# Design review: an antibody Fv against a DUF7674 protein

An arginine on a helix near the target's C-terminus sits where the binder's heavy and light chains meet. The target is a DUF7674 domain-containing protein from Paenibacillaceae, and the site is largely helical, mixing glutamates with aromatic and aliphatic side chains. All structures and binding outcomes here are computed, and none has been tested experimentally.

Target sequence: MDYEELINYLLIQFPSLKEEYLENEHMHGLPHCVYETILVPEIEVWCKTKNDNNLVKLSDFLEELLLSDDSKIKEVVNVSVLEPIVLGSKDIIPYLSRHLHEVSQQELDYWQKRYSINDN

Starting design: VH: EVKLVESGEGLVKPGGSLKLSCAASGFTLGSYYMSWVRQTPEKRLDWVAYIATGSSRTYYADTVKGRFTISRDNARNTLYLQMSSLKSEDTAMYYCTRENILMYVRYFDVWGTGTTVTVSS VL: DIVMTQSQKFMSTSVGDRVSVTCKASQNIRDDLAWYQQKSGQSPKVVIYSASTRESGVPDRFTGSGSGTDFTLTISNVQSEDLAEYFCHQGFIIASTFGGGTKLEIK

Modelled complex:
């Protein structure tokens, strides 16, 4: 799977996101924007409503992307999903972490450490 | 050729307002994280404002919070900085910058030509 | 804020020399440091990122080293076109900061 397929792959895995994507033409073709603006808010909702079915699918999805040989794919997950969660959604991290696989959890821990210096 | 060109230079009085523009060519501006960085007359470089892709998240230096607004128009491939309540310490050359993120390290890989803002009575 | 300190404002050198510009961070920033070169009348341009990685097109005589809090830009076999001001910059957090600059001059 290529960087150019990231938006399509997201919408195939989570068809419920398609309506918001189609209503926002300014995001078309911009994987960083779509993941940060559409996916991240839904992750927050899934964690707060304890939607474990979507969180299991999400955990598999994120792990697959982070195991990619393409650094641009890994950067979308890290910079447009995990970092925004650490900066703006810290309250969901304990519940989200229950579902994350090894590589995804390692990357989330990295971002938490990076910004924890500001707490001291 | 990748290029950033700022405009909107001006001489304003303290308390005044000014809007800067930055035209991007050779790349899709909406695909990149963008910033404004200013250089004071003493040559100090200060990061001013940062905007994520798609205009979803913005961040500001403490010295400009509540006074400056970063925005972008992806259809026009243009970045903006709306400045208000200007102070003499805002006098600087303002650069539009493109961020590159490689292995999660942020640095400014493209800088514009700069535009001058002077705040004095 | 993470304070970036370049203790030398000016350094004099001659063509062919080896010079080192230092930068110290007020806290551990790992290797999330970049070096920018600014020639008179021009915009800054990146020469080193990730502490030691050269930007494309930067000559091999530019080397970056260090991690954590102490960083060095070394220019071996200095050429006349290397005479500029050099700034370090942390990209460790979004609220990034720059060193005060070191101006490299020729005798």
């Amino acid at each position: 799977m290529d960087y150019e397929e990231l938006i399509n792959y997201l919408l195939i895995q989570f068809p419920s996101l398609k309506e918001e994507y189609l209503e926002n033409e300014h995001m078309h073709g911009l994987p960083h924007c779509v993941y940060e603006t559409i996916l991240v808010p839904e992750i927050e909702v899934w964690c707060k409503t304890k939607n474990d079915n979507n969180l299991v699918k999400l955990s598999d999805f994120l792990e697959e992307l982070l195991l990619s040989d393409d650094s641009k794919i890994k950067e979308v997950v890290n910079v447009s999903v995990l970092e925004p969660i650490v900066l703006g959604s810290k309250d969901i991290i304990p519940y989200l972490s229950r579902h994350l696989h090894e590589v995804s959890q390692q990357e989330l821990d990295y971002w938490q450490k990076r910004y924890s210096i500001n707490d001291n | 050729e990748v290029k950033l060109v700022e405009s909107g230079e001006g001489l304003v009085k303290p308390g005044g307002s000014l809007k800067l523009s930055c035209a991007a060519s050779g790349f899709t501006l909406g695909s990149y994280y963008m910033s404004w960085v200013r250089q004071t007359p003493e040559k100090r470089l200060d990061w001013v404002a940062y905007i994520a892709t798609g205009s979803s998240r913005t961040y500001y230096a403490d010295t400009v919070k509540g006074r400056f607004t970063i925005s972008r128009d992806n259809a026009r491939n243009t970045l903006y900085l709306q400045m208000s309540s200007l102070k003499s310490e805002d006098t600087a050359m303002y650069y539009c910058t493109r961020e590159n993120i490689l292995m999660y390290v942020r640095y400014f890989d493209v800088w514009g030509t700069g535009t001058t803002v002077t705040v004095s009575s | 804020d993470i304070v970036m300190t370049q203790s030398q404002k000016f350094m004099s050198t001659s063509v062919g020399d080896r010079v080192s510009v230092t930068c110290k961070a007020s806290q551990n920033i790992r290797d999330d440091l970049a070096w920018y070169q600014q020639k008179s009348g021009q915009s800054p341009k990146v020469v080193i990122y990730s502490a030691s990685t050269r930007e494309s097109g930067v000559p091999d005589r530019f080397t970056g080293s260090g991690s954590g809090t102490d960083f060095t830009l070394t220019i071996s076999n200095v050429q006349s076109e290397d005479l500029a001001e050099y700034f370090c910059h942390q990209g460790f957090i979004i609220a990034s900061t720059f060193g005060g600059g070191t101006k490299l001059e020729i005798k």

Binder residues carry H: or L: for the heavy or light chain, numbered sequentially rather than by an antibody scheme. Target residues, such as that arginine, R114, have no prefix. Each step modifies the current lead, and its substitutions carry forward only if the variant takes the lead.

Step 1. H:R57N replaces a CDR-H2 arginine that forms a salt bridge with E36 and lies against P84. Judged against the starting design, it confers diminished predicted binding. The variant cannot be placed reliably, but a short, neutral asparagine probably cannot replace the charge pairing.

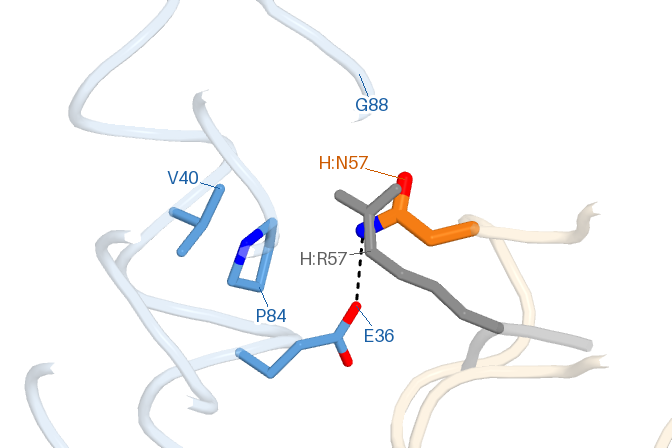
H:R57N near E36 and P84, with the old side chain gray, the new one orange and target residues blue. Throughout, dashed lines are the polar contacts of just the one model drawn; some don't hold up in repeat predictions, and the text doesn't count them.

Step 2. L:I93L alters a CDR-L3 residue resting on Y115. After this substitution, the binder is predicted to bind more tightly, and it becomes the current lead. Leucine meets the same tyrosine, so the contacts do not explain the gain.

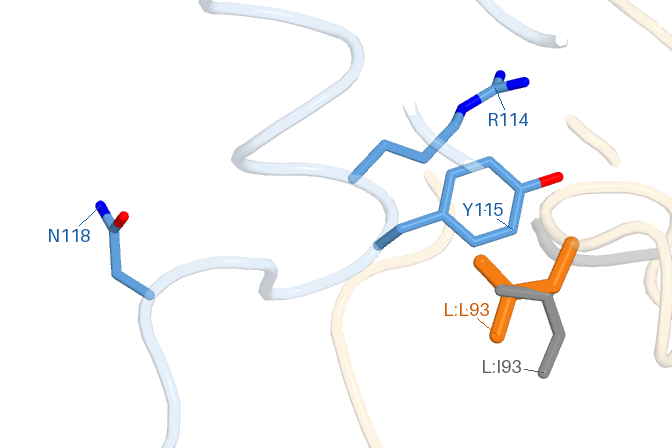
L:I93L beside R114 and Y115.

Step 3. H:Y33I and H:Y104G replace two tyrosines. The first, in CDR-H1, touches V79 and hydrogen-bonds to S80. The second, in CDR-H3, lies among E75, Y110 and W111 and hydrogen-bonds to N78. Due to the pair, the modelled interaction is severely undermined. No dependable pose emerges; lost ring packing is a plausible cause, though neither substitution can be singled out.

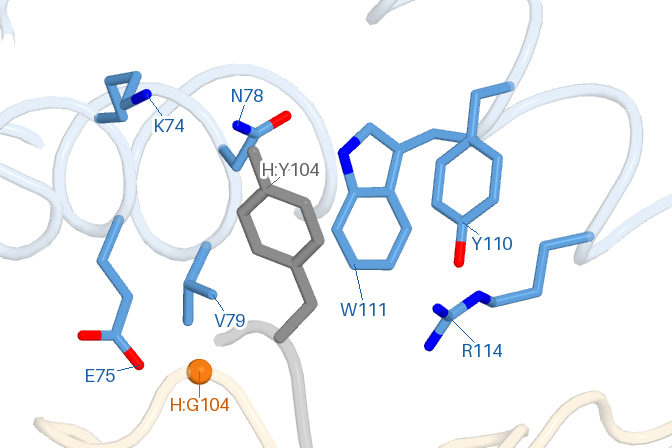
H:Y104G among E75, N78, Y110 and W111.

Step 4. H:T53V changes a CDR-H2 threonine hydrogen-bonded to the C33 backbone, and H:R106K a CDR-H3 arginine paired with E83. Owing to these substitutions, the predicted complex weakens greatly, and its geometry becomes uncertain. Valine lacks the hydroxyl and lysine the broad guanidinium group, and either loss may matter.

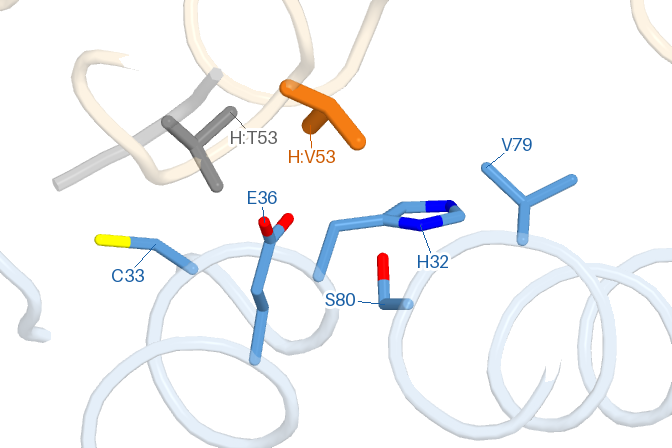
H:T53V near H32, C33 and E36.

Step 5. H:S56G, H:Y104R, L:R30P and L:F92Y come together. In the lead, H:S56 grazes T37, H:Y104 lies against N78 and W111, L:R30 in CDR-L1 leans on Y110, and L:F92 contacts R114. The set is predicted to leave a poorer binder. H:R104 gains a salt bridge to E107 but gives up N78 and a backbone hydrogen bond to R114, while L:P30 leaves Y110. The other two positions keep their contacts, so those losses may outweigh the new charge pair.

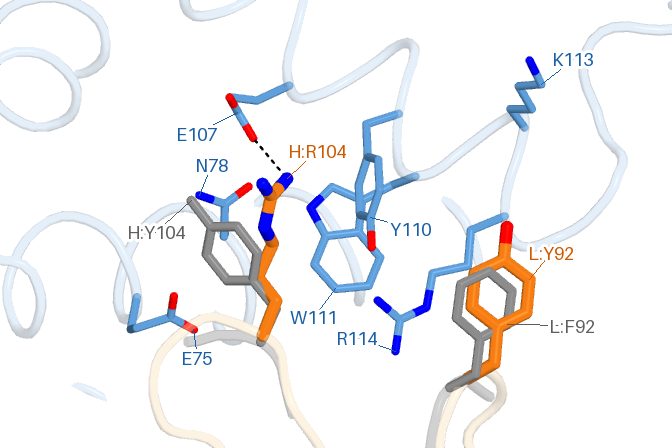
H:Y104R and L:F92Y with N78, E107, Y110 and R114.

Step 6. This step models H:Y33S, H:R57N, H:Y59A and H:L102I. The first three original residues meet V79, E36 and L87 respectively, while H:L102 only brushes E75. The combination appears to impair predicted binding heavily. No reliable arrangement results, perhaps because two rings and a salt bridge disappear at once.

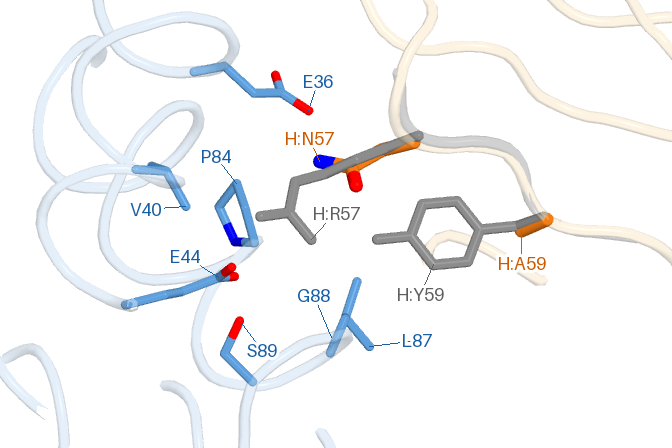
H:R57N and H:Y59A overlaid on the earlier design's pose, near E36, P84 and L87.

Step 7. H:R57N is applied alone to the lead carrying L:L93, where the arginine still engages E36 and P84. Judged against that lead, it confers sharply diminished binding in the model. The pose is again unresolved, supporting the inference that this position needs arginine's reach and charge.

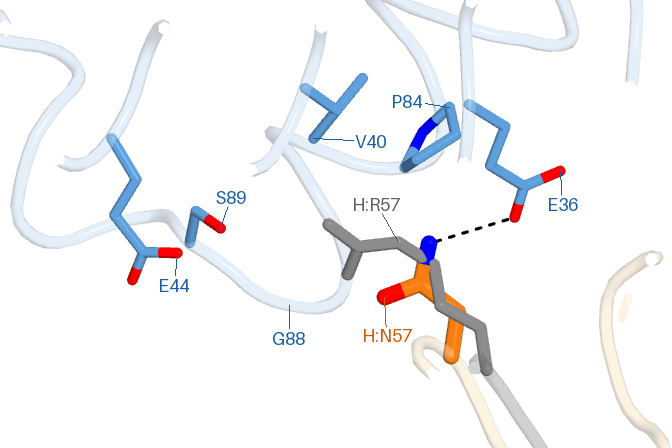
H:R57N with E36, V40 and P84.

Step 8. H:S31W and H:R57Y change a residue at the fringe of target L30 and the partner of E36. L:F92M and L:I94D change residues whose backbones hydrogen-bond to R114 and Y115. After these substitutions, the binder is expected to bind far more loosely. The new contacts cannot be trusted, and losing H:R57 could suffice as a cause, so little follows about the other three.

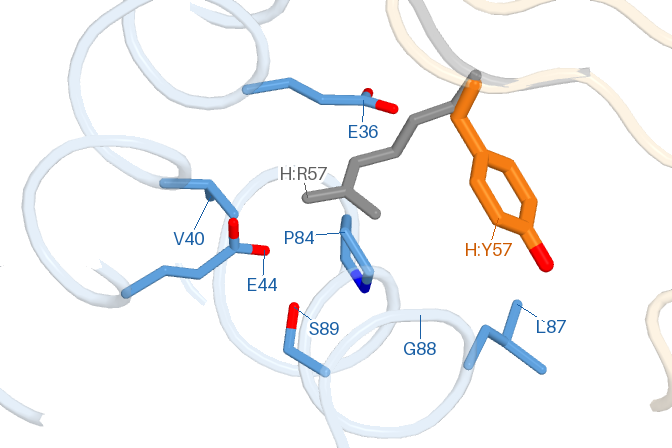
H:R57Y overlaid on the earlier design's pose, near E36 and P84.

Step 9. H:Y104W enlarges the ring beside N78 and W111, and L:R30G removes a side chain lying on Y110. Due to the two, the computed interaction is undermined. Tryptophan extends its packing to K74 but loses the hydrogen bonds to N78 and E75, and glycine makes no lasting contact. Extra bulk apparently does not compensate, although either substitution could be responsible.

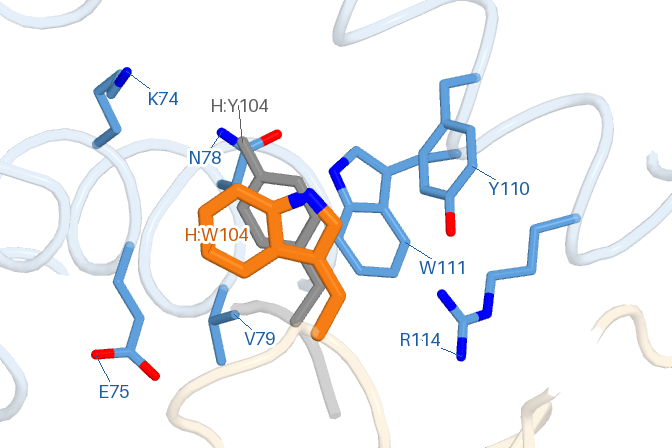
H:Y104W among K74, N78, Y110 and W111.

Step 10. H:Y33F, H:A52S, H:Y104T and L:D32N are combined. Beforehand, the tyrosines hydrogen-bond to S80 and N78, H:A52 scarcely reaches E36, and L:D32 forms a salt bridge with R114. Owing to this set, the predicted complex strengthens greatly, and the variant becomes the current lead. H:F33 lies against H32 and V79, while H:S52 and nearby H:S56 both hydrogen-bond to E36. H:T104 still meets N78, Y110 and W111, whereas L:N32 retains only glancing contact. H:R57 adds a hydrogen bond to the V79 backbone, and H:I101 reaches E75. A closer heavy-chain fit may outweigh the lost polar contacts, but no single substitution can take the credit.

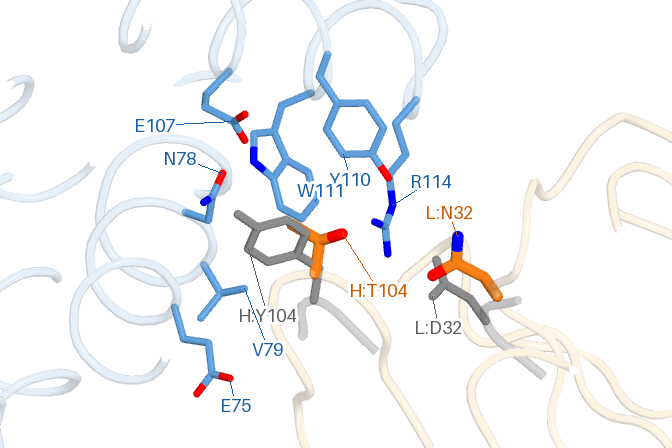
H:Y104T and L:D32N with N78, Y110, W111 and R114.

Step 11. H:F33Y, H:T104Y and L:N32D restore starting residues, alongside H:L102I. In the lead, H:F33 touches H32 and V79, H:T104 sits against N78, Y110 and W111, and the other two make marginal contact. The set is predicted to leave a much poorer binder. The S80 and N78 hydrogen bonds and the R114 salt bridge return, yet packing on H32 goes, as does that of H:I101 on E75 and H:M103 on S71 and K74. This suggests that the seating of the loops matters more than those polar bonds.

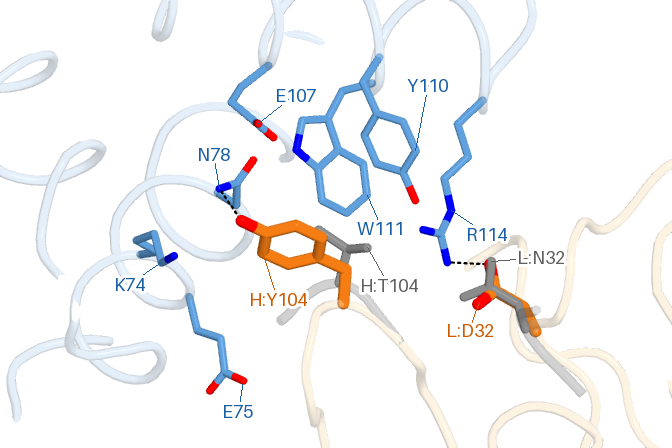
H:T104Y and L:N32D with E75, N78 and R114.

Step 12. Modelled here are H:M103G, at a residue touching S71 and K74, and L:L93G, at one touching R114 and Y115. They appear to impair predicted binding severely. H:G103 keeps only its backbone hydrogen bond to E75, and L:G93 hardly reaches Y115. Lost packing and more flexible loops probably outweigh the contacts gained elsewhere.

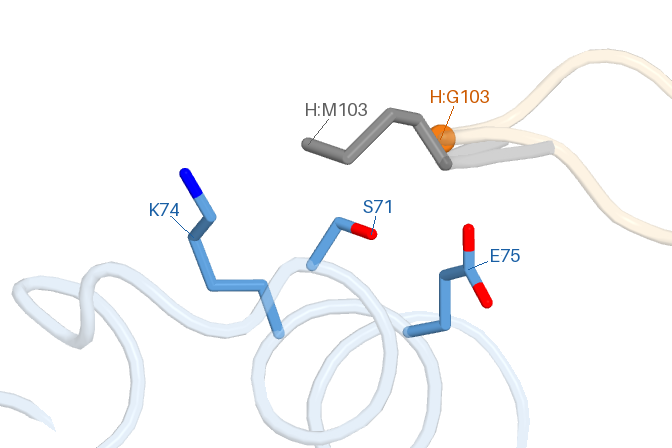
H:M103G beside S71, K74 and E75.

Step 13. H:I101F replaces a CDR-H3 residue set against E75 and V79, and L:I94R one whose backbone bonds to Y115. Judged against the current lead, the pair confers greatly diminished predicted binding. L:R94 gains a salt bridge with E83, but H:F101 and H:R57 both lose V79. The larger ring may fit poorly there, and E83, already paired with H:R106, may have little to offer another arginine.

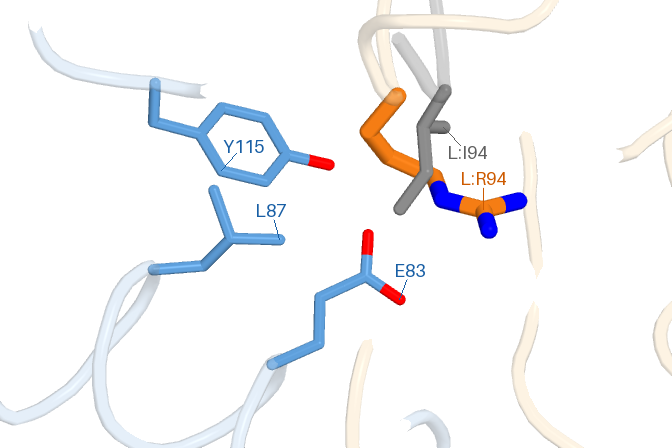
L:I94R near E83, L87 and Y115.

Step 14. H:S52N and H:R57Y alter partners of E36, H:Y59F the ring on L87, and L:I94V the residue backbone-bonded to Y115. After these substitutions, the binder is predicted to bind much more loosely. The model settles on no clear pose. Disruption around E36 is the likeliest cause, since every variant lacking H:R57 fares poorly.

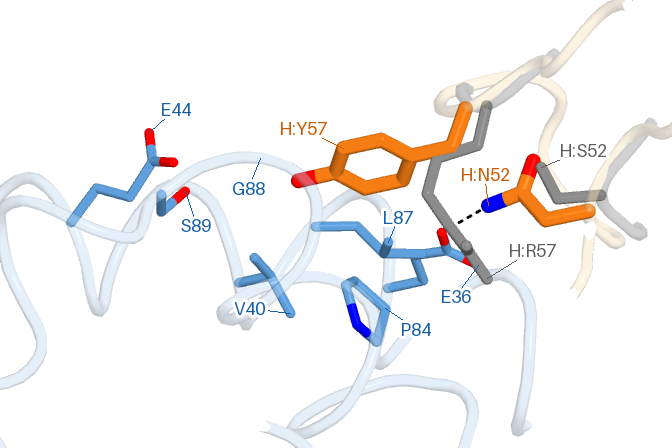
H:R57Y and H:S52N near E36 and P84.

Step 15. H:L102I changes the residue brushing E75, and L:R30E reverses the charge of the side chain on Y110. Owing to the pair, the predicted complex strengthens, and the variant takes the lead. H:I102 remains peripheral, while L:E30 both rests on Y110 and hydrogen-bonds to it. H:T53 gains packing on C33, and H:T104 leaves Y110. The new hydrogen bond is a plausible reason, though the two substitutions are not separated.

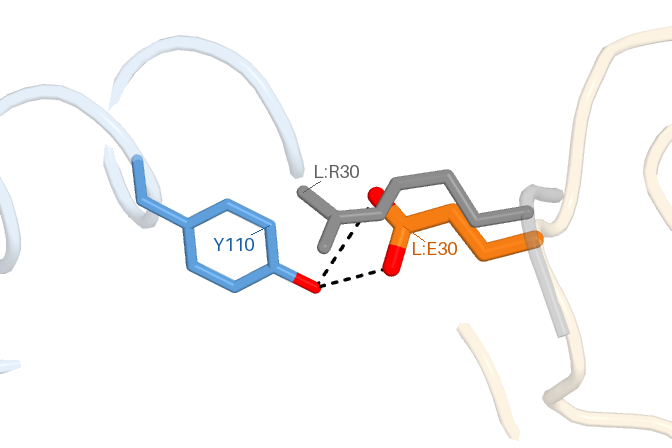
L:R30E beside Y110.

The step 15 design is the best overall, with a confidently modelled interface and far better predicted binding than the start. It carries H:Y33F, H:A52S, H:L102I, H:Y104T, L:R30E, L:D32N and L:I93L.

Final design: VH: EVKLVESGEGLVKPGGSLKLSCAASGFTLGSYFMSWVRQTPEKRLDWVAYISTGSSRTYYADTVKGRFTISRDNARNTLYLQMSSLKSEDTAMYYCTRENIIMTVRYFDVWGTGTTVTVSS VL: DIVMTQSQKFMSTSVGDRVSVTCKASQNIEDNLAWYQQKSGQSPKVVIYSASTRESGVPDRFTGSGSGTDFTLTISNVQSEDLAEYFCHQGFLIASTFGGGTKLEIK

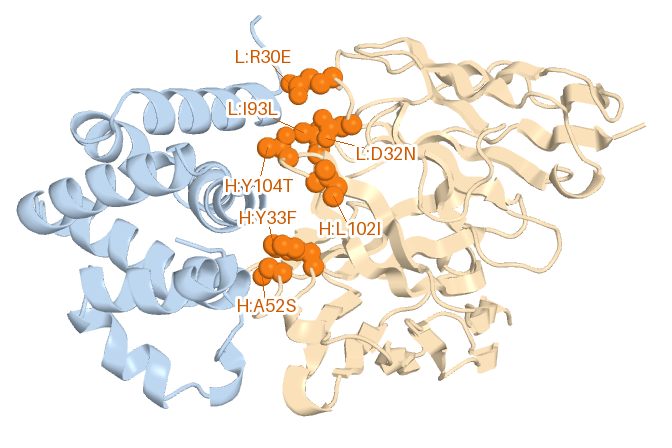
The final complex, with the target pale blue, the binder pale orange and side chains that differ from the start as orange spheres.

The predictions most clearly favor arginine at H:57, paired with E36, and leucine over isoleucine at L:93, against Y115. The other preferences rest on combined substitutions. Around E36 and C33, they point to small hydroxyl side chains at H:52, H:53 and H:56. For packing, they favor phenylalanine at H:33 and isoleucine at H:101 on V79, tyrosine at H:59 on L87, methionine at H:103 on S71, and a compact threonine at H:104 by N78 and W111. They also support glutamate at L:30 for Y110, arginine at H:106 for E83, and keeping the CDR-L3 backbone hydrogen bonds to R114 and Y115.

The predictions argue against replacing H:R57, cutting packing residues down to glycine, or putting bulky side chains at H:101 and H:104. They also disfavor adding a salt bridge at the expense of the surrounding fit.